Nanobody variants against a bacterial toxin

The surface this nanobody covers on its target, a bacterial toxin, is mostly beta strand, with adjoining loops and a little helix. It mixes aliphatic and aromatic side chains with several acidic ones.

The target sequence, possibly a single domain of the toxin: MDIIWDKNKNDLLKLSRNISFEEISEKIVNKEYIDIIENPIREDQLYFIMSINNYIWILLFIIDEKLNIVLKTAFPSRKFNMKYGGRK

The starting nanobody: QVQLVESGGALVQPGGSLRLSCAASGFTSPILTMRWYRQAPGKEREWVAAILIVFDHPTYEDSVKGRFTISRDDARNTVYLQMNSLKPEDTAVYYCAAQDSSRPSFSRDERGYLHWGQGTQVTVSS

Backbone model:
């Protein structure tokens, strides 16, 4: 099972949000996430809930037919920070 | 021929515990998720818990968090649902469901991509 992503999206996240899929994938491998939940709108998509720089981030991903974890985007969330903030 | 076989359902008093088992066999593709649903008489089937096999990560419906624990046996294609602090509201037929890698969707809804067991009855009554 591999963790993969679109290079152009990763480059955009580095520029716009100062976050990279490389650093997120390291956290996933080390199980440094609080929860995994289903996307409430797109049921084929999942969220990692994780703390980055003392704030809650949502990492949107899918699992493809080859069992790869395909990272799609990442964003900080005020809603989820209120819900999960202060958890390990 | 894919099979899911639940066991462990019983009559138990409020506050009691039960452990359900779901044994999977006949899958030709890797299993992505194992899930528990329940259905009380006259009600819709509802999601209870799931384990995302790839991550060894359990998820729970809010009303069972802290009382129910889903787990798996690494040596078997078997998942368990440990149910503690049982309430009369937990009375239902409990169904095991599984999704293999041929249809990678994580919907909680009953879709044609889930394989289902026959169910096991849990009754919580004084």
């Amino acid at each position: 099972m591999d963790i993969i992503w679109d290079k152009n999206k990763n480059d955009l996240l580095k520029l716009s949000r100062n976050i990279s899929f490389e650093e997120i994938s390291e956290k996933i491998v080390n199980k440094e996430y609080i929860d995994i939940i289903e996307n409430p709108i797109r049921e084929d998509q999942l969220y990692f809930i994780m703390s980055i720089n003392n704030y809650i981030w949502i990492l949107l991903f899918i699992i493809d037919e080859k069992l790869n974890i395909v990272l799609k985007t990442a964003f900080p969330s005020r809603k989820f920070n209120m819900k999960y903030g202060g958890r390990k | 021929q894919v099979q899911l076989v639940e066991s462990g359902g019983a009559l138990v008093q409020p506050g009691g515990s039960l452990r359900l088992s779901c044994a999977a066999s006949g899958f030709t593709s890797p299993i992505l998720t194992m899930r528990w649903y329940r259905q009380a008489p006259g009600k819709e089937r509802e999601w209870v818990a799931a384990i995302l096999i790839v991550f060894d990560h359990p998820t729970y419906e809010d009303s069972v968090k802290g009382r129910f624990t889903i787990s798996r046996d690494d040596a078997r294609n078997t998942v368990y649902l440990q149910m503690n602090s049982l309430k009369p509201e937990d009375t239902a037929v409990y169904y095991c469901a599984a999704q293999d890698s041929s249809r990678p969707s994580f919907s909680r809804d009953e879709r044609g991509y889930l394989h289902w067991g026959q169910g096991t009855q849990v009754t919580v009554s004084s």

All structures and effects on binding here come from a computer model's assessment of the interface, not from measurement. Numbering runs sequentially along each chain rather than by an antibody scheme. Each step changes the parent, the best design so far, and is compared with it.

Step 1 makes P104A, F106R and R108S in the binder's CDR3, and underperforms in silico. The loop loses a rigid proline and an aromatic ring, and a positive charge moves. The model cannot place either this variant or the starting design reliably, so contacts offer no explanation.

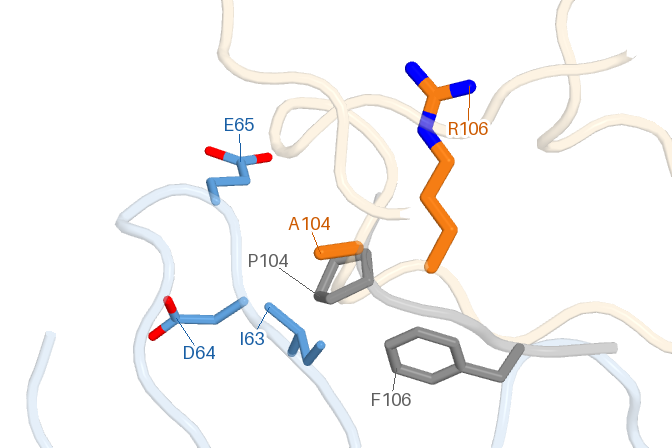
F106R and P104A with target I63, D64 and E65, the old binder laid onto the new pose, with old side chains gray, new ones orange and target residues blue. The close-ups each come from a single predicted structure, whose polar contacts are dashed; only those that persist from model to model count as bonds in the text.

Step 2 pairs S101D with F106L in CDR3, and the result is less likely to bind, by the model. It adds an acid and trades a ring for a branched side chain, with no dependable pose to show which matters.

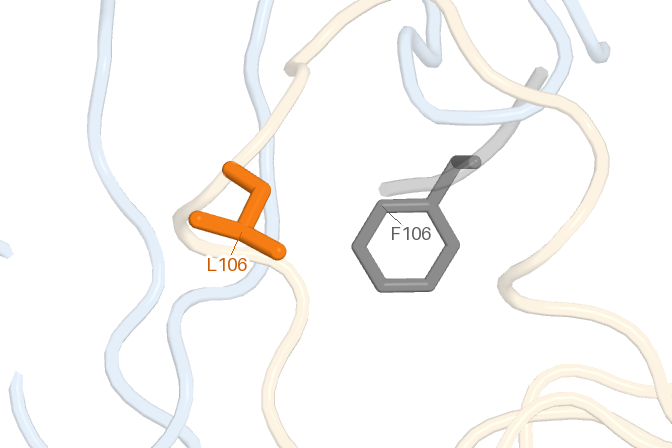
F106L, with the old binder overlaid on the new pose and no target residue near enough to draw.

In step 3, F55M and T59L in CDR2 join S105N in CDR3 and are predicted to destabilize the complex. A ring becomes a flexible thioether and two hydroxyls give way to larger groups, but their partners, if any, are uncertain.

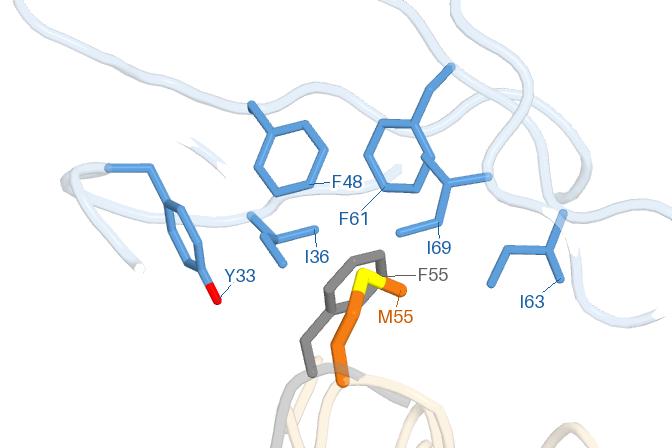
F55M among target Y33, I36, F48, F61, I63 and I69.

Step 4, S107N and D109K in CDR3, performs about as well as the parent in silico and is not kept. Even with a charge reversed, the binder's placement stays unresolved.

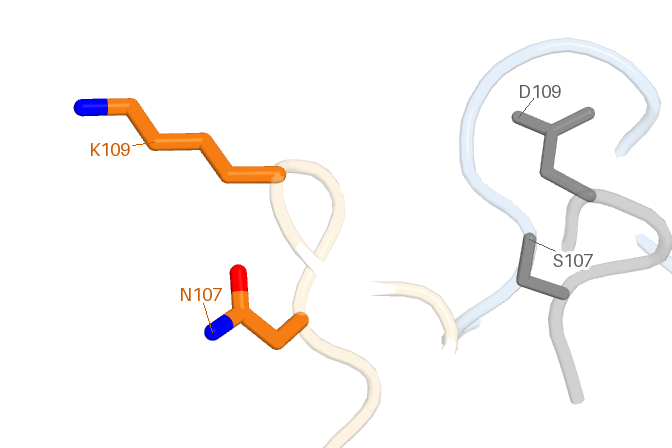
S107N and D109K, with the old binder overlaid on the new pose and no target residue in range.

Step 5 makes R108Q alone and is expected to reduce affinity. This suggests that arginine's charge or reach is useful in CDR3, though neither structure is certain enough to identify a partner.

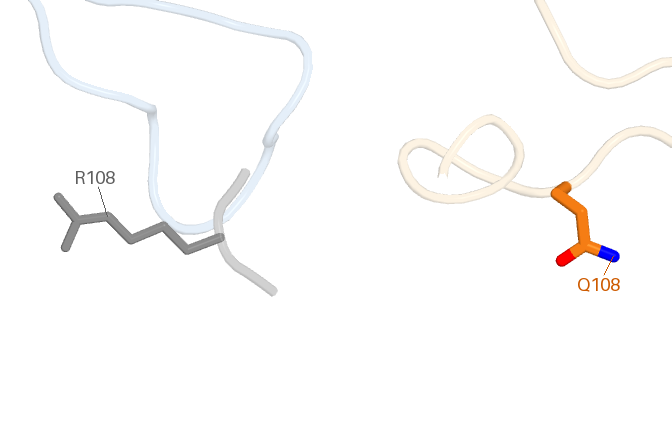
R108Q, with the old binder overlaid on the new pose and no target residue nearby.

Step 6 combines R35N in CDR1 with F106L and R108D in CDR3, and underperforms in silico. Removing two positive charges and adding an acid might suit an acidic surface poorly, but no trustworthy pose backs that inference.

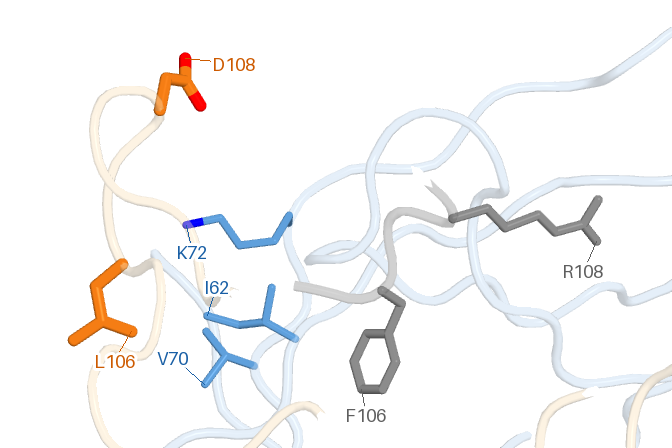
F106L and R108D with target I62, V70 and K72, the old binder overlaid on the new pose.

With H57I in CDR2 and P104R in CDR3, step 7 is less likely to bind, by the model. A polar ring turns aliphatic and a proline becomes a flexible cation. The docking is too doubtful to interpret.

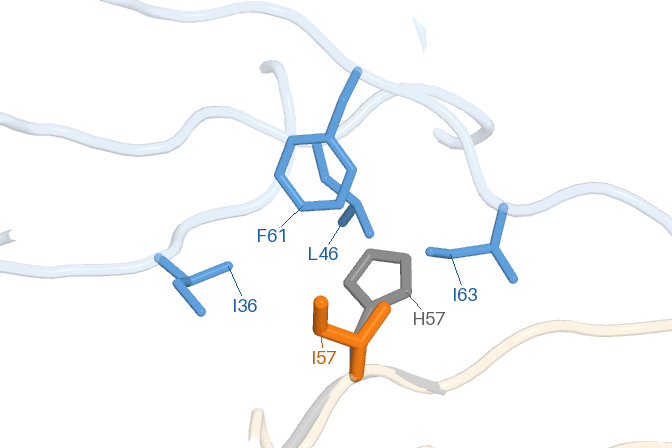
H57I with target I36, L46, F61 and I63, the old binder overlaid on the new pose.

Step 8 puts F106Y, R108Y and G112S into CDR3 and is predicted to destabilize the complex. Each change adds a hydroxyl, and the arginine is again lost, with no reliable contacts to examine. The starting design is still the parent.

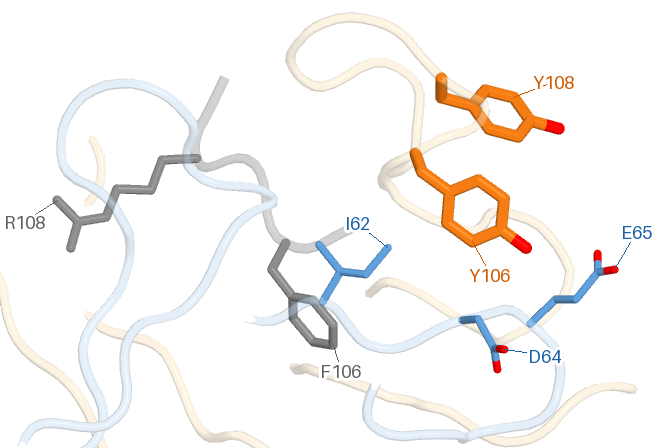
F106Y and R108Y with target I62, D64 and E65, the old binder overlaid on the new pose.

Step 9, S29Y in CDR1, outperforms the parent by a wide margin in silico. The binder now takes a defined position, with its Y29 lying against E65 in a target loop. Tyrosine probably reaches a surface that serine is too short to engage. This variant becomes the parent.

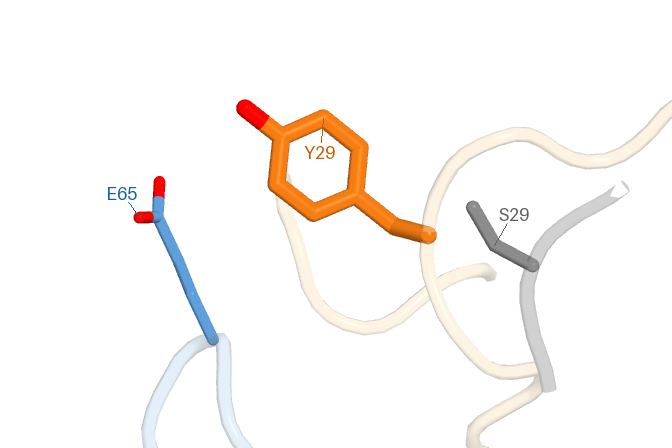
S29Y beside target E65.

Step 10 brings F106Y and R111T into CDR3 and is expected to enhance affinity. Either ring at 106 rests on target D44 and L46, while the main chain hydrogen-bonds to the backbone of target E43. Neither residue at 111 holds a lasting contact. These unchanged contacts do not explain the gain, and both changes carry forward.

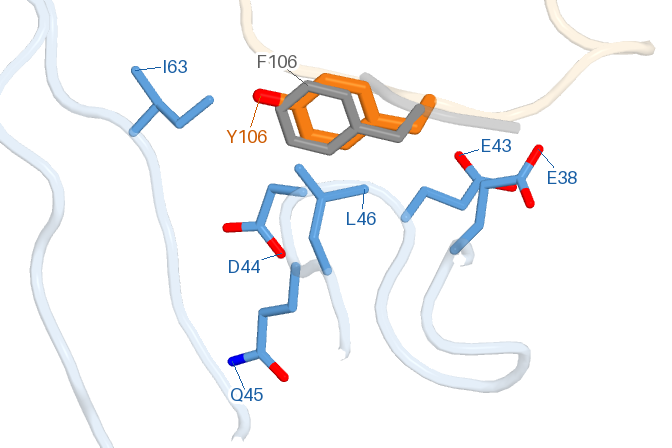
F106Y with target E38, E43, D44, Q45, L46 and I63.

In step 11, H57G in CDR2 and P104T in CDR3 are predicted to destabilize the complex greatly. The parent's H57 hydrogen-bonds to target D35 and lies against both D35 and I36, whereas its P104 only grazes target E43, D44 and I63. The variant has no reliable placement. Glycine removes a contacting side chain and threonine may loosen the loop, so either could be responsible.

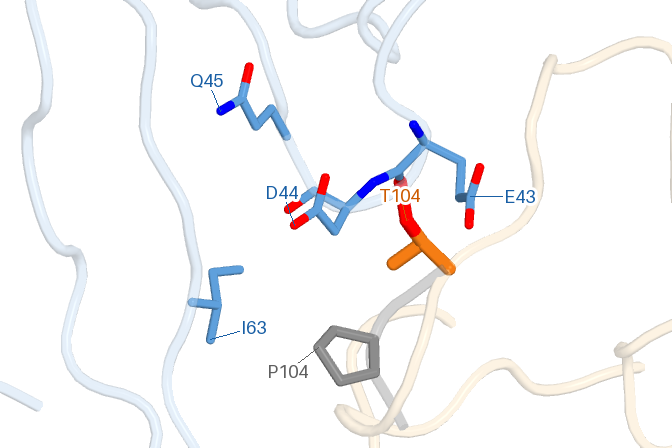
P104T with target E43, D44, Q45 and I63.

Step 12 makes S101N, S102N and E110K in CDR3, leaving predicted affinity about the same. Binder S101 touches target E65 and hydrogen-bonds to its backbone, while N101 bonds to the backbone of target D64 instead. Position 102 loses its faint contact with E65. K110 removes a like-charge pairing with target E43 but only brushes it, and binder L52 and V54 gain contacts with target L46 and I63, respectively. Gains and losses may cancel, and the parent stays.

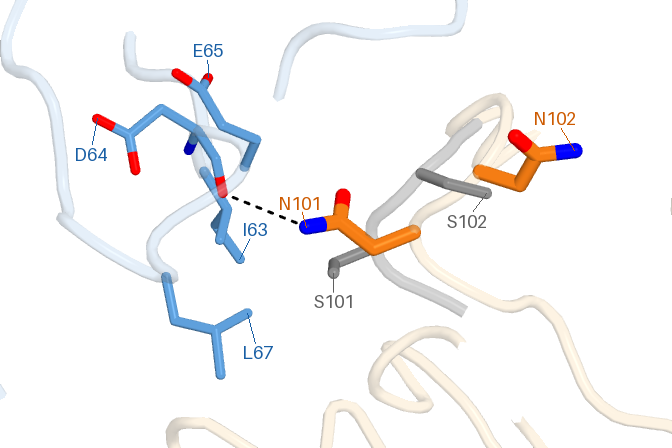
S101N and S102N with target I63, D64, E65 and L67.

Step 13, with L32Y in CDR1 and S101G and P104G in CDR3, is far less likely to bind, by the model. In the parent, L32 sits on target I63 and S101 holds target E65, but the variant cannot be docked with confidence. Tyrosine may crowd the leucine's site, or two glycines may leave CDR3 too mobile.

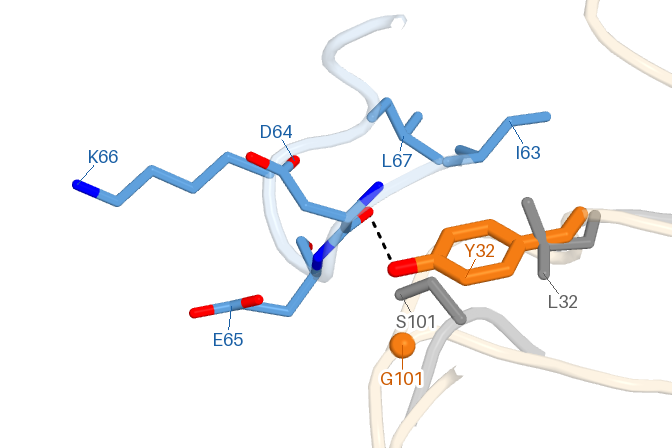
L32Y and S101G with target I63, D64, E65, K66 and L67.

Step 14 changes each CDR in turn with Y29K, F55L and E110H, and outperforms the parent in silico. Y29 only skims target E65 in this parent, whereas K29 lies against it and forms a salt bridge. L55 keeps the phenylalanine's hydrophobic contacts with target M1, I36, F48, F61 and I69, and its backbone hydrogen-bonds to target K31. H110 replaces an acid close to target E43 with a ring that touches and hydrogen-bonds to it. A better match to the two glutamates is a plausible cause, although no change is isolated. All three pass into the new parent.

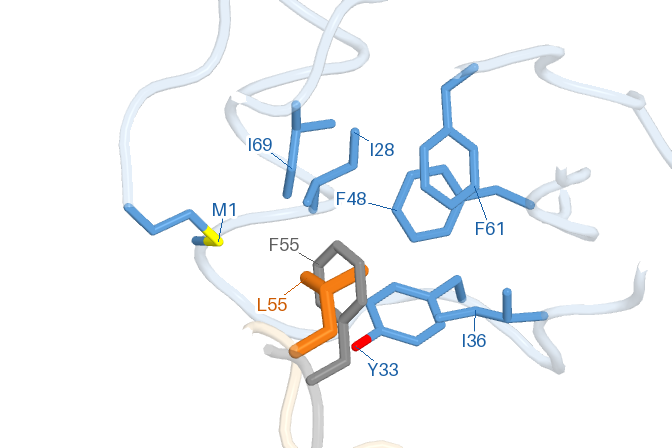
F55L among target M1, I28, Y33, I36, F48, F61 and I69.

Step 15 makes K29S in CDR1, L55F in CDR2 and Y106F in CDR3, and is expected to reduce affinity sharply. Serine loses the lysine's contact and salt bridge with target E65. Positions 55 and 106 keep their partners, including the bond to target K31, which therefore does not require leucine. The contacts point to position 29, though the other changes may contribute.

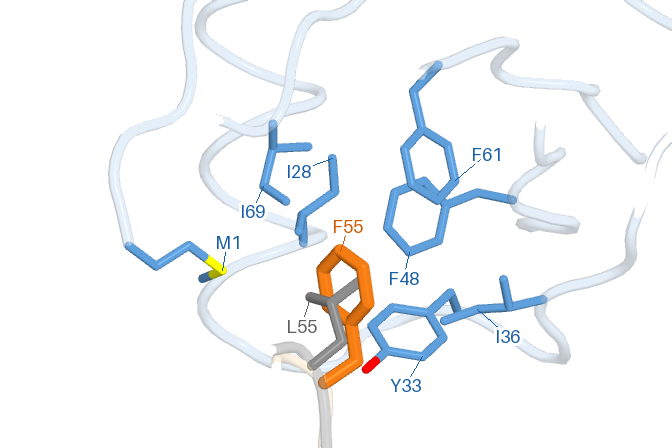
L55F among target M1, I28, Y33, I36, F48, F61 and I69.

In step 16, L32A in CDR1, D56N in CDR2 and H110E in CDR3 together underperform in silico. Alanine gives up target I63 and only grazes L67, while E110 loses the histidine's hold on target E43. Packing against E43 also shifts from binder S107 to S105. Position 56 has no stable partner either way, so the losses at 32 and 110 seem the likelier causes.

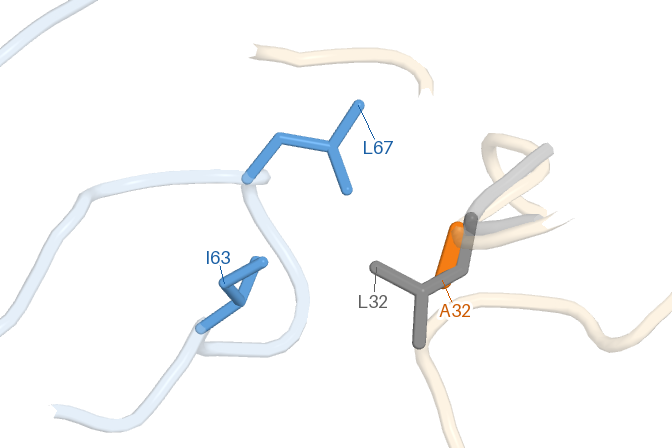
L32A with target I63 and L67.

Step 17, K29N in CDR1 with S102N in CDR3, is predicted to destabilize the complex. Both positions let go of target E65, one losing a salt bridge and the other a glancing touch. Asparagine, short and neutral, is presumably a poor substitute for lysine here.

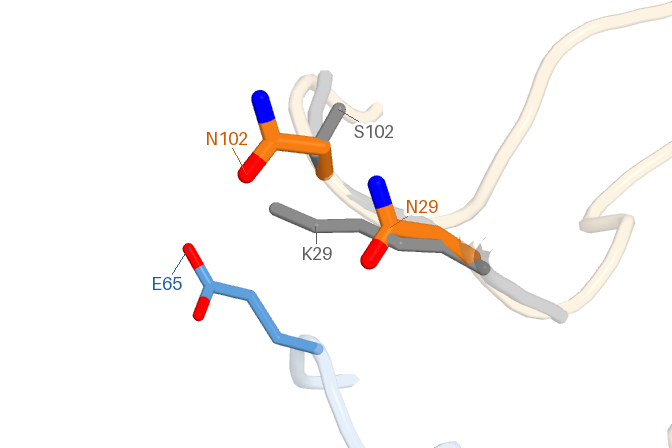
K29N and S102N with target E65.

The best design overall is that of step 14, which differs from the start by S29K, F55L, F106Y, E110H and R111T. It far outperforms the start in silico, and its interface is predicted with confidence.

Its sequence: QVQLVESGGALVQPGGSLRLSCAASGFTKPILTMRWYRQAPGKEREWVAAILIVLDHPTYEDSVKGRFTISRDDARNTVYLQMNSLKPEDTAVYYCAAQDSSRPSYSRDHTGYLHWGQGTQVTVSS

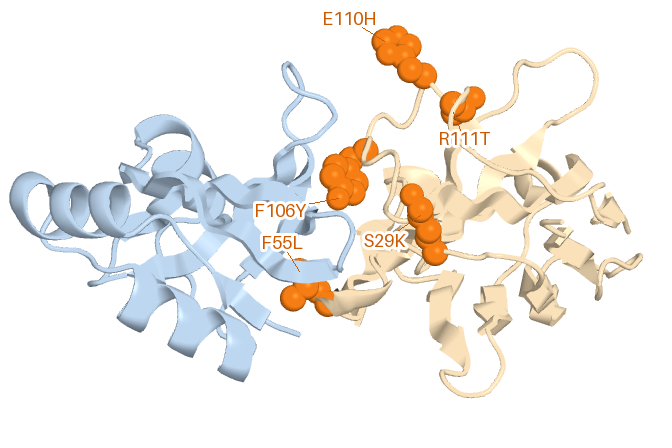
The whole final complex, target pale blue and binder pale orange, with side chains that differ from the start as orange spheres.

On this target, the predictions favor a binder that covers the hydrophobic strands and offers positive charges or hydrogen-bond donors to the acids. For the hydrophobic part, binder L55 meets target M1, I36, F48, F61 and I69. Other nonpolar binder residues extend the cover, with L52 on target I36 and I63, L32 on I63, V54 on M1 and P30 on L67.

Among the acids, the clearest preference is for a long side chain at binder position 29 that reaches target E65, as lysine does in the best design, supported by binder S101. Binder H57 hydrogen-bonds to target D35 and the I36 backbone, and binder R108 forms a salt bridge with target E38. Target E43 is held by binder S105, S107, H110 and the backbone of Y106, a residue that also rests on target D44 and L46.

The predictions disfavor short side chains at 29 and loss of the arginine at 108. On the weaker evidence of combined changes, they also argue against an acid at 110, replacing H57 or L32, and giving up P104 for a more flexible residue.